Student: Which part of the target does this antibody cover?

Tutor: The target is the PDZ domain of mouse GIPC1, a fold that typically grips the tails of partner proteins. The antibody lies across a patch built from strands, part of a helix and the loops between them. The patch mixes acidic, basic, greasy and polar side chains, and both antibody chains touch it.

Student: Here are the sequences we start from.
Target, GIPC1 PDZ domain: EVEVFKSEEALGLTITDNGAGYAFIKRIKEGSVIDHIQLISVGDMIEAINGQSLLGCRHYEVARLLKELPRGRTFTLKLTE
Starting antibody, HC then LC: VH: EVQLVESGGGLVQPKGSLKLSCAASGFTFSNYSMNWVRQAPGKGLEWVARISNKANNYVTYYADSVKDRFTISRDDSQSMLYLQMNNLKTEDTAMYYCVRFSRPYWGQGTSVTVSS VL: DIQMTQSPASLSASVGETVTITCRASGNAGYRVAWFQQKQGKSPQLLVYNAKSLADGVPSRFSGSGSGTQYSLKINSLQPEDFGSYYCQHNGTGTTTFGGGTKLEIK

Predicted starting complex, target first:
Amino acid sequence: EVEVFKSEEALGLTITDNGAGYAFIKRIKEGSVIDHIQLISVGDMIEAINGQSLLGCRHYEVARLLKELPRGRTFTLKLTE
Amino acid sequence: EVQLVESGGGLVQPKGSLKLSCAASGFTFSNYSMNWVRQAPGKGLEWVARISNKANNYVTYYADSVKDRFTISRDDSQSMLYLQMNNLKTEDTAMYYCVRFSRPYWGQGTSVTVSS
Amino acid sequence: DIQMTQSPASLSASVGETVTITCRASGNAGYRVAWFQQKQGKSPQLLVYNAKSLADGVPSRFSGSGSGTQYSLKINSLQPEDFGSYYCQHNGTGTTTFGGGTKLEIK
């Protein structure tokens, strides 16, 4: 699991899915909130946010959940390479 | 297993040139920004250069100390990172590491000695 | 670019002691600060990211703190395996700077 401080409204993630399993990171914008965290990589699957499983969630549902997280607070991501 | 293996170091005279290589394996190389970091004997770490991944269009960045003398490049088809070093100075003497900062992995380094 | 001024440059301590290493940034570094350990003859290993988050597998005796321009790494109850060099790191947009390093030696 990786801790992320949401210092800005945009995290810098582009995520997608293939219609099965977990959504995954397609792109990390250089210089973004996510980009400076050395434990997060393109291709990682997003298994959970704050302990809540995302199995079966489409990427747009995951993006909505990430957008709804409060700015100025830390959250956790469970990632699989 | 992730591996980064540097090569091409050696002894070179001031104002000379040298090209370092780094062979990457065990991961999808094109997904990662790659870096060179150096460490002079008995000294601390100094970041040298970065080249961004394919998705971020291979943008390059350099430390001021090497700007206009060094060129970082990559060949994703061969999973290779390069550092072309021109107009070398004695202060460039160091161990040079090929580094993936995202999910960090450091190579073993290749030694460069610039001596007159 | 933000420069990192790390202190002390060297430190002697005994097993069981608590030590603190500091880095001062030339401007607001935000949460973009990491700490690395480099044991003699080995590659650097990540200890702390986001200024205060512990990397997986790092013992809880390590802790990071700070914000703005002041950052610290604290090592409680030093163990024999903790001796080596420590570096703070700031990641800007595309660029990276390291502190000058702290050599931690056994007393």

Tutor: Number each chain sequentially from its first residue. Every structure and every outcome here is computed, not measured, so whether any design really binds is unknown. In the starting model, HC reaches the target's R27 to E30, its S41 and V42, and the acidic pair D44 and E81. LC covers the target's E3, H36 and L39.

Student: Let's begin in CDR-H2 with HC N56T. What does that change do?

Tutor: It is a poorer predicted binder, so the starting design remains the current lead. N56 hydrogen-bonds to the backbone of the target's I28 and rests against its E30. With threonine the model settles on no reliable placement, so new contacts can't be read. One possible reason is that threonine is smaller and lacks asparagine's amide.

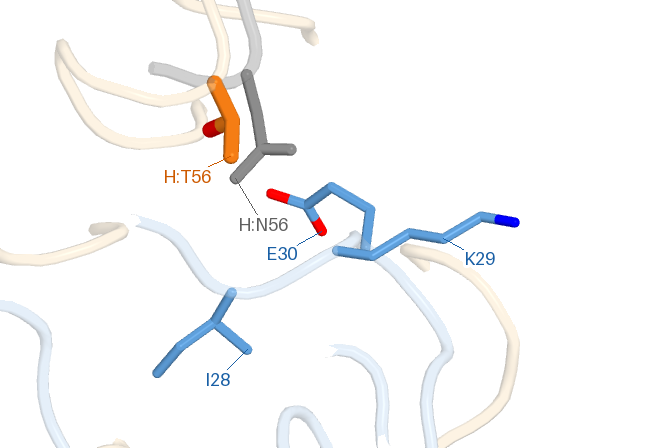
HC N56T near target residues I28, K29 and E30, with the old side chain gray, the new one orange and the target blue. Here and below, any dashes link polar atoms that lie close in one sampled model; a bond that most other predictions lack is treated as absent in the text.

Student: And a large aromatic at the same place, HC N56Y?

Tutor: That is a much poorer predicted binder, and the lead is unchanged. The same I28 and E30 contacts are at stake, and again the modelled complex is too uncertain to show what replaces them. Tyrosine also lacks the amide and is far bulkier, which may be why the predicted loss is larger.

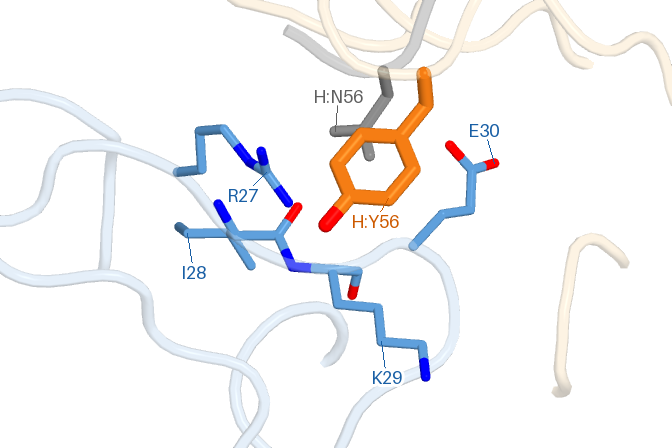
HC N56Y near target residues R27, I28, K29 and E30.

Student: Now the light chain. In CDR-L2, consider LC S53N.

Tutor: The prediction is a loss, and S53 stays. This serine hydrogen-bonds to the target's E3 and touches it. Asparagine is polar too, so it could in principle do something similar, but its model is not dependable enough to tell. The contacts leave this result unexplained.

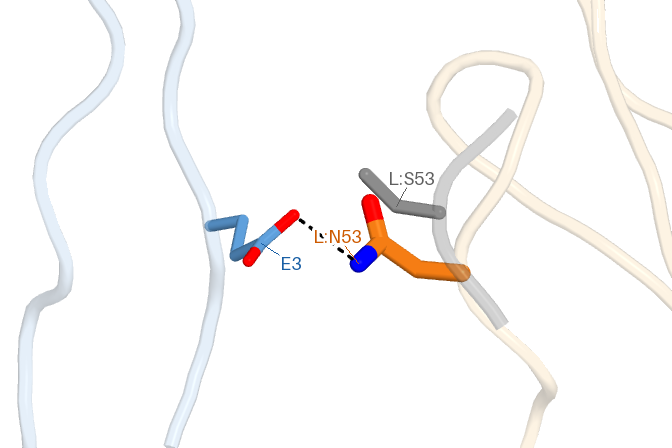
LC S53N beside target residue E3.

Student: Back in CDR-H2, HC S52D puts an acid where a small polar residue was.

Tutor: A large predicted loss follows, and the change is not kept. S52 sits against the target's E30, which is itself acidic. Two negative charges side by side probably repel, though no trustworthy pose exists for the aspartate version to confirm it.

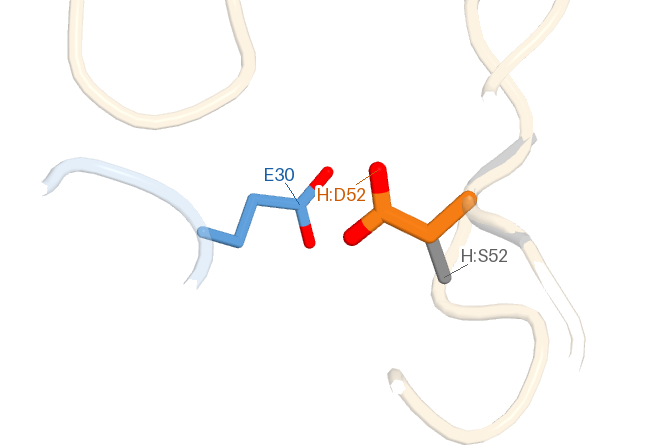
HC S52D, laid onto the earlier design's pose, beside target residue E30.

Student: What about CDR-H3, with HC R103G?

Tutor: It comes out as a poorer predicted binder, so R103 is retained. That arginine forms salt bridges with the target's D44 and E81, and its backbone pairs with the backbone of Q38. Glycine has no side chain to carry a charge, so losing the salt bridges is a likely reason, even though the glycine model itself is unsettled.

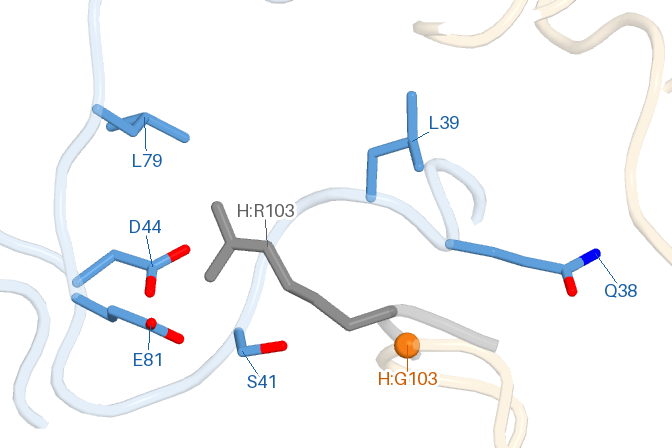
HC R103G near target residues Q38, L39, S41, D44, L79 and E81.

Student: HC R103P is another uncharged choice there.

Tutor: This one is a far poorer predicted binder, and the lead stands. Proline, like glycine, cannot make salt bridges with the target's D44 and E81. Why it should fare worse than glycine can't be read from the contacts, because its pose is uncertain as well.

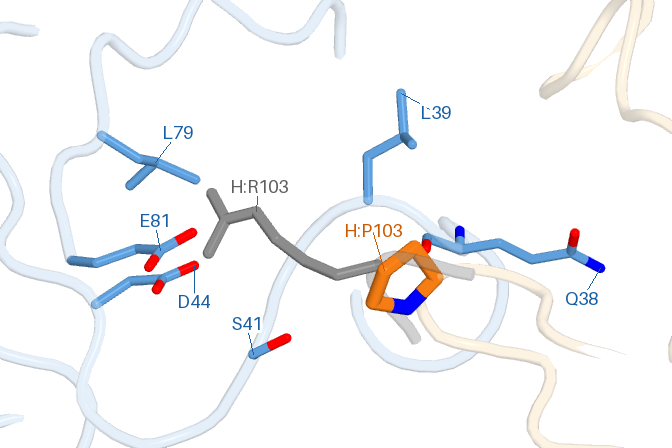
HC R103P near target residues Q38, L39, S41, D44, L79 and E81.

Student: Next, a CDR-L2 residue that has no steady contact with the target: LC A55R.

Tutor: Here there is a predicted gain, and the design with R55 becomes the current lead. Alanine is too short to do much at this spot. The arginine lies against the target's L39, and its longer side chain plausibly supplies that extra contact. No partner for its positive charge appears in the model.

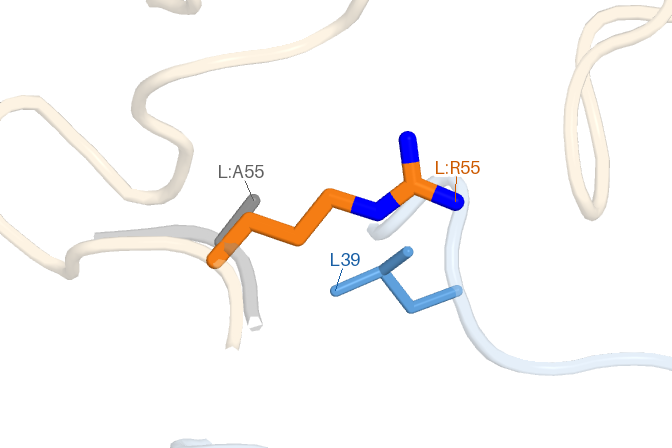
LC A55R beside target residue L39.

Student: With R55 in place, take its CDR-L2 neighbor: LC N50T.

Tutor: The prediction hardly moves, so N50 is kept. Asparagine hydrogen-bonds to the backbone of the target's E3 and to the side chain of H36. Threonine gives up both and only grazes F5 and I37. Elsewhere, LC R32 gains a salt bridge with the target's E8, while LC T93 loses its contact with G31. These gains and losses may roughly cancel.

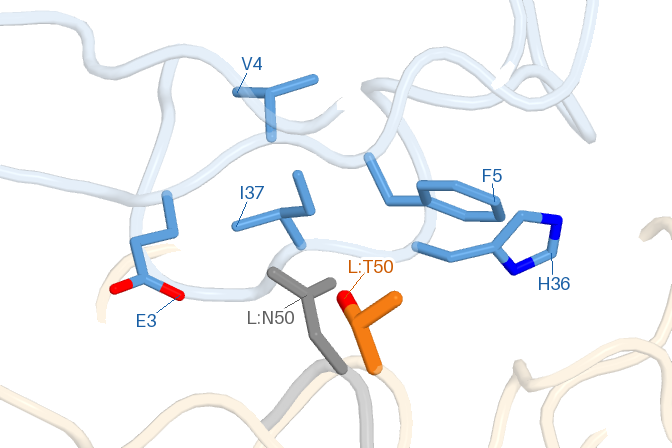
LC N50T near target residues E3, V4, F5, H36 and I37.

Student: You mention R32, in CDR-L1. Suppose it becomes histidine, LC R32H?

Tutor: That makes a poorer predicted binder, and the arginine remains. R32 hydrogen-bonds to the backbone of the target's G31 and stacks up against H36. Histidine still touches H36 but no longer reaches G31, perhaps because it is shorter. Other contacts shift too: LC N91 gains hydrogen bonds to H36 and Q38, while HC N56 loses contacts with E30 and HC S102 loses its bond to S41.

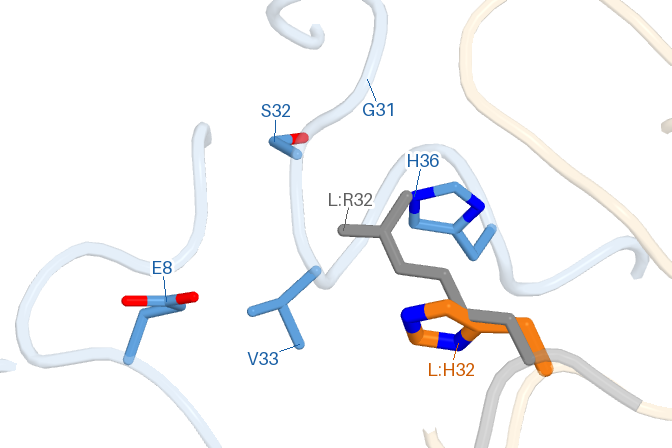
LC R32H near target residues E8, G31, S32, V33 and H36.

Student: In CDR-L3, LC T93V swaps a polar side chain for a greasy one of similar size.

Tutor: It is predicted to bind about as well as the lead, which stays as it was. Threonine rests against the target's G31, and valine does the same. The similar size probably explains the match, and the hydroxyl that is lost had no hydrogen bond to the target in the model.

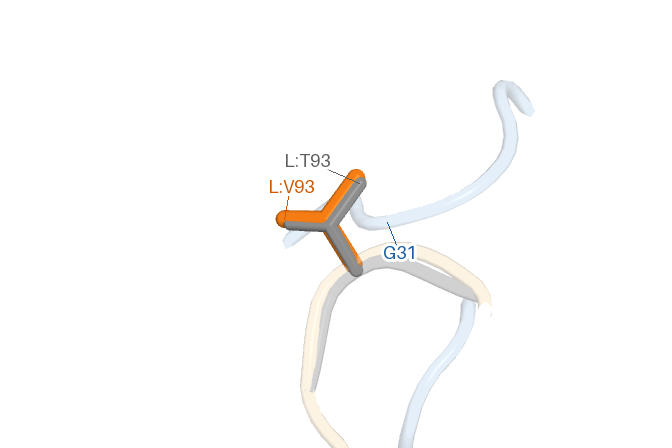
LC T93V beside target residue G31.

Student: Now CDR-H3 again: HC F101Y adds just one hydroxyl to a ring.

Tutor: This is a far better predicted binder and takes over as the current lead, with R55 still present. F101 only leans on the target's Q38. Y101 keeps that contact, touches D35 and hydrogen-bonds to D35's backbone, while its own backbone bonds to Q38. The added hydroxyl, which lets the ring form a polar bond, is a likely contributor. Other contacts move as well: HC N31 now bonds to the backbone of V42 and LC R32 pairs with E8, but HC S102 loses its bond to S41 and LC Q89 its bond to Q38.

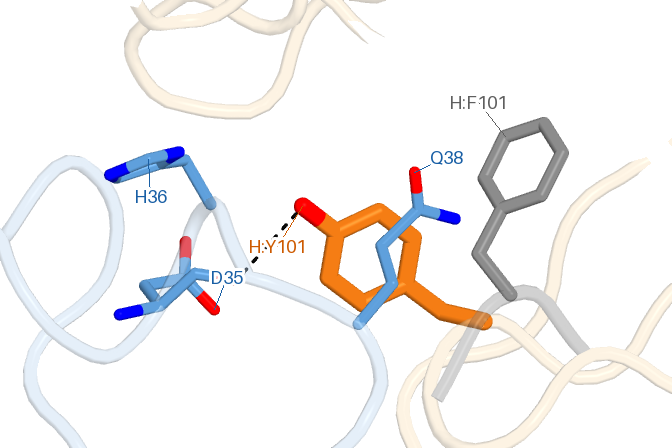
HC F101Y near target residues D35, H36 and Q38.

Student: Then a subtle one at the end of CDR-H2, HC V59I.

Tutor: No real difference is predicted, and V59 is carried on. Valine only skims the target's E30, and isoleucine has no lasting contact at all. Both are greasy and of similar size, at a position that seems to contribute little directly.

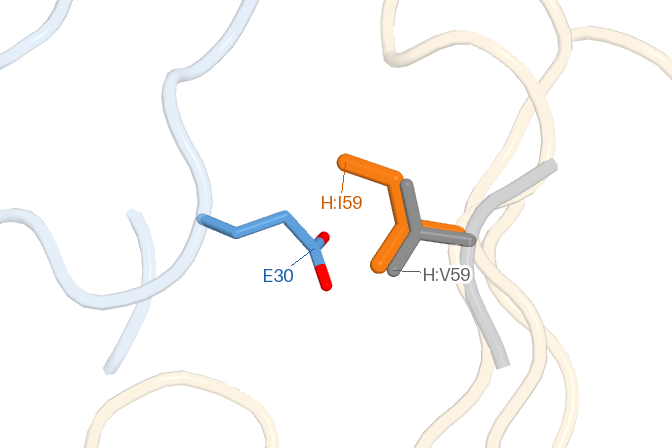
HC V59I near target residue E30.

Student: In CDR-H1, HC S33K brings in a positive charge. S33 also does little more than graze E30.

Tutor: There is a predicted gain, and K33 joins R55 and Y101 in the new lead. The lysine forms salt bridges with the target's E30 and D35, so opposite charges meeting is the natural inference. HC S52 and HC N56 also gain hydrogen bonds to E30. Some contacts go: HC A55 loses a backbone bond to R27, HC Y101 no longer packs against D35, and HC R103 drops a bond to S41.

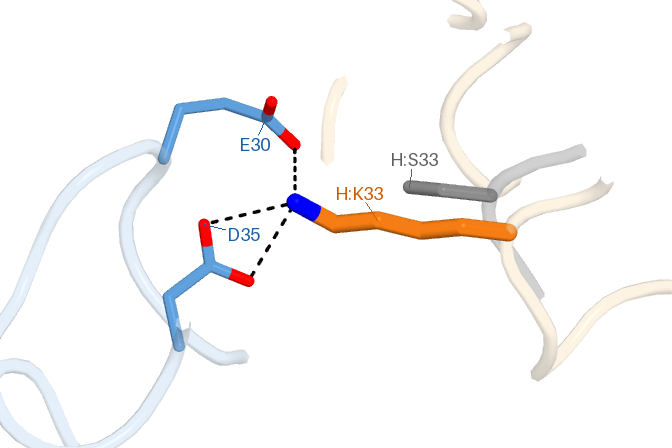
HC S33K near target residues E30 and D35.

Student: Return to position 103 on this new lead. Could a polar but neutral residue serve, as in HC R103N?

Tutor: The predicted loss is large, so the arginine stays. In this lead, R103 forms salt bridges with the target's D44 and E81, hydrogen-bonds to the backbone of L39, and pairs backbone to backbone with Q38. Asparagine keeps the Q38 pairing and still touches L39, but the salt bridges and the L39 bond are gone. The missing charge is the likeliest reason, which also fits glycine and proline at this position. Small gains elsewhere, such as LC Y31 against F5, don't make up for it in the prediction.

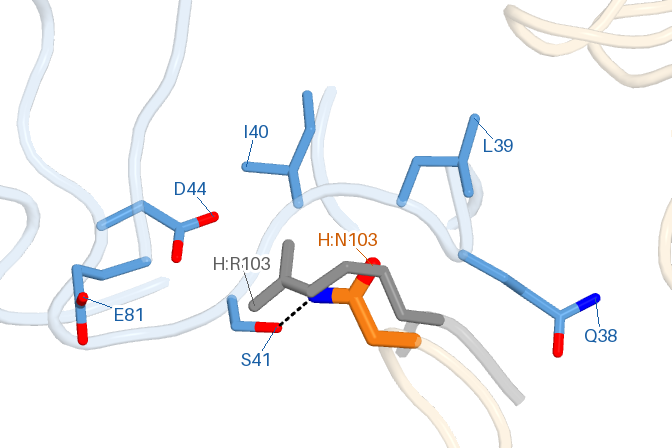
HC R103N near target residues Q38, L39, I40, S41, D44 and E81.

Student: LC Y49 is a framework residue that touches the target. What about a bigger aromatic, LC Y49W?

Tutor: It is a much poorer predicted binder, and the tyrosine is retained. Y49 covers the target's V2, E3, I37 and L39 and hydrogen-bonds to E3's backbone. Tryptophan still covers V2, I37 and L39 but loses E3 entirely. The loss of tyrosine's hydroxyl probably matters. Bonds from HC N56 to E30 and from LC R32 to G31 vanish too, so the damage isn't purely local.

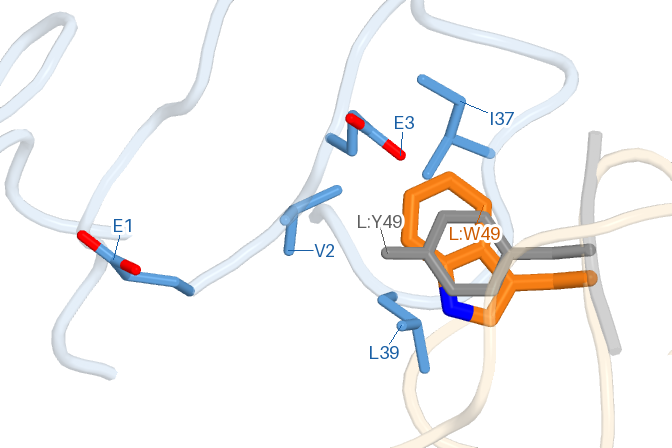
LC Y49W near target residues E1, V2, E3, I37 and L39.

Student: And LC D56E, at the end of CDR-L2, which lengthens an acid?

Tutor: The two versions are predicted to be about equal, so D56 is left in place. Aspartate hydrogen-bonds to the backbone of the target's E1, and glutamate makes the same bond. Both carry the same charge, which fits the lack of change.

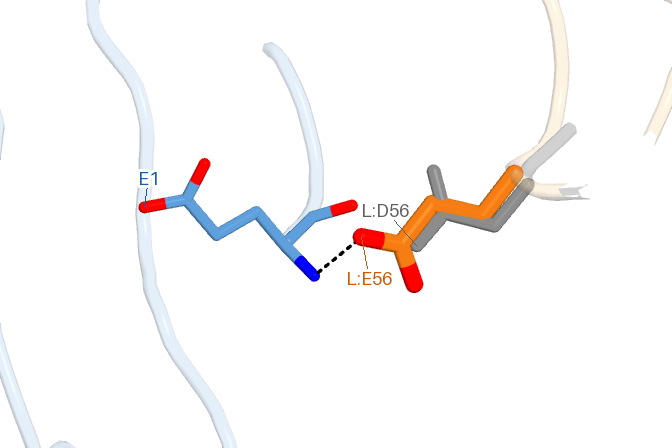
LC D56E beside target residue E1.

Student: So which design ends up on top?

Tutor: The one carrying LC A55R, HC F101Y and HC S33K. It is a far better predicted binder than the starting design, and its modelled interface is confident.
Final antibody, HC then LC: VH: EVQLVESGGGLVQPKGSLKLSCAASGFTFSNYKMNWVRQAPGKGLEWVARISNKANNYVTYYADSVKDRFTISRDDSQSMLYLQMNNLKTEDTAMYYCVRYSRPYWGQGTSVTVSS VL: DIQMTQSPASLSASVGETVTITCRASGNAGYRVAWFQQKQGKSPQLLVYNAKSLRDGVPSRFSGSGSGTQYSLKINSLQPEDFGSYYCQHNGTGTTTFGGGTKLEIK

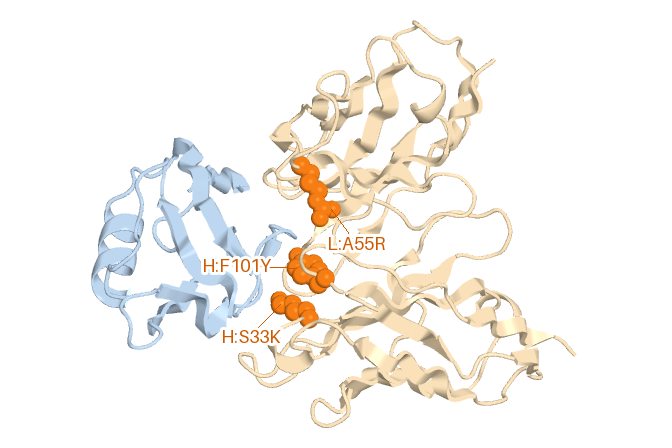
The whole final complex, with the target pale blue, the antibody pale orange and the side chains that differ from the start shown as orange spheres.

Student: What does this target want from a binder, then?

Tutor: Above all, the predictions favor answering its acidic residues with positive charge. Arginine at HC 103 faces D44 and E81, and all three neutral replacements tried there are predicted to be poorer. Lysine at HC 33 meets E30 and D35. An acid at HC 52, next to E30, is what to avoid.

Student: And the positions that aren't about charge?

Tutor: Tyrosine is favored at HC 101, where it reaches D35's backbone and Q38, and at LC 49, where it combines greasy contact with a bond to E3's backbone. Asparagine suits HC 56 better than threonine or tyrosine. At LC 32, arginine is preferred to histidine, and at LC 53, serine to asparagine, though the reason for the serine is unclear. Arginine at LC 55 adds useful cover over L39.

Student: Where is there freedom?

Tutor: Threonine at LC 50, valine at LC 93, glutamate at LC 56 and isoleucine at HC 59 are each predicted to change little. Only those swaps were tried, so bolder ones remain open questions. Predicted gains came where a new side chain found a partner on the target, and the heaviest predicted losses came at positions already touching it.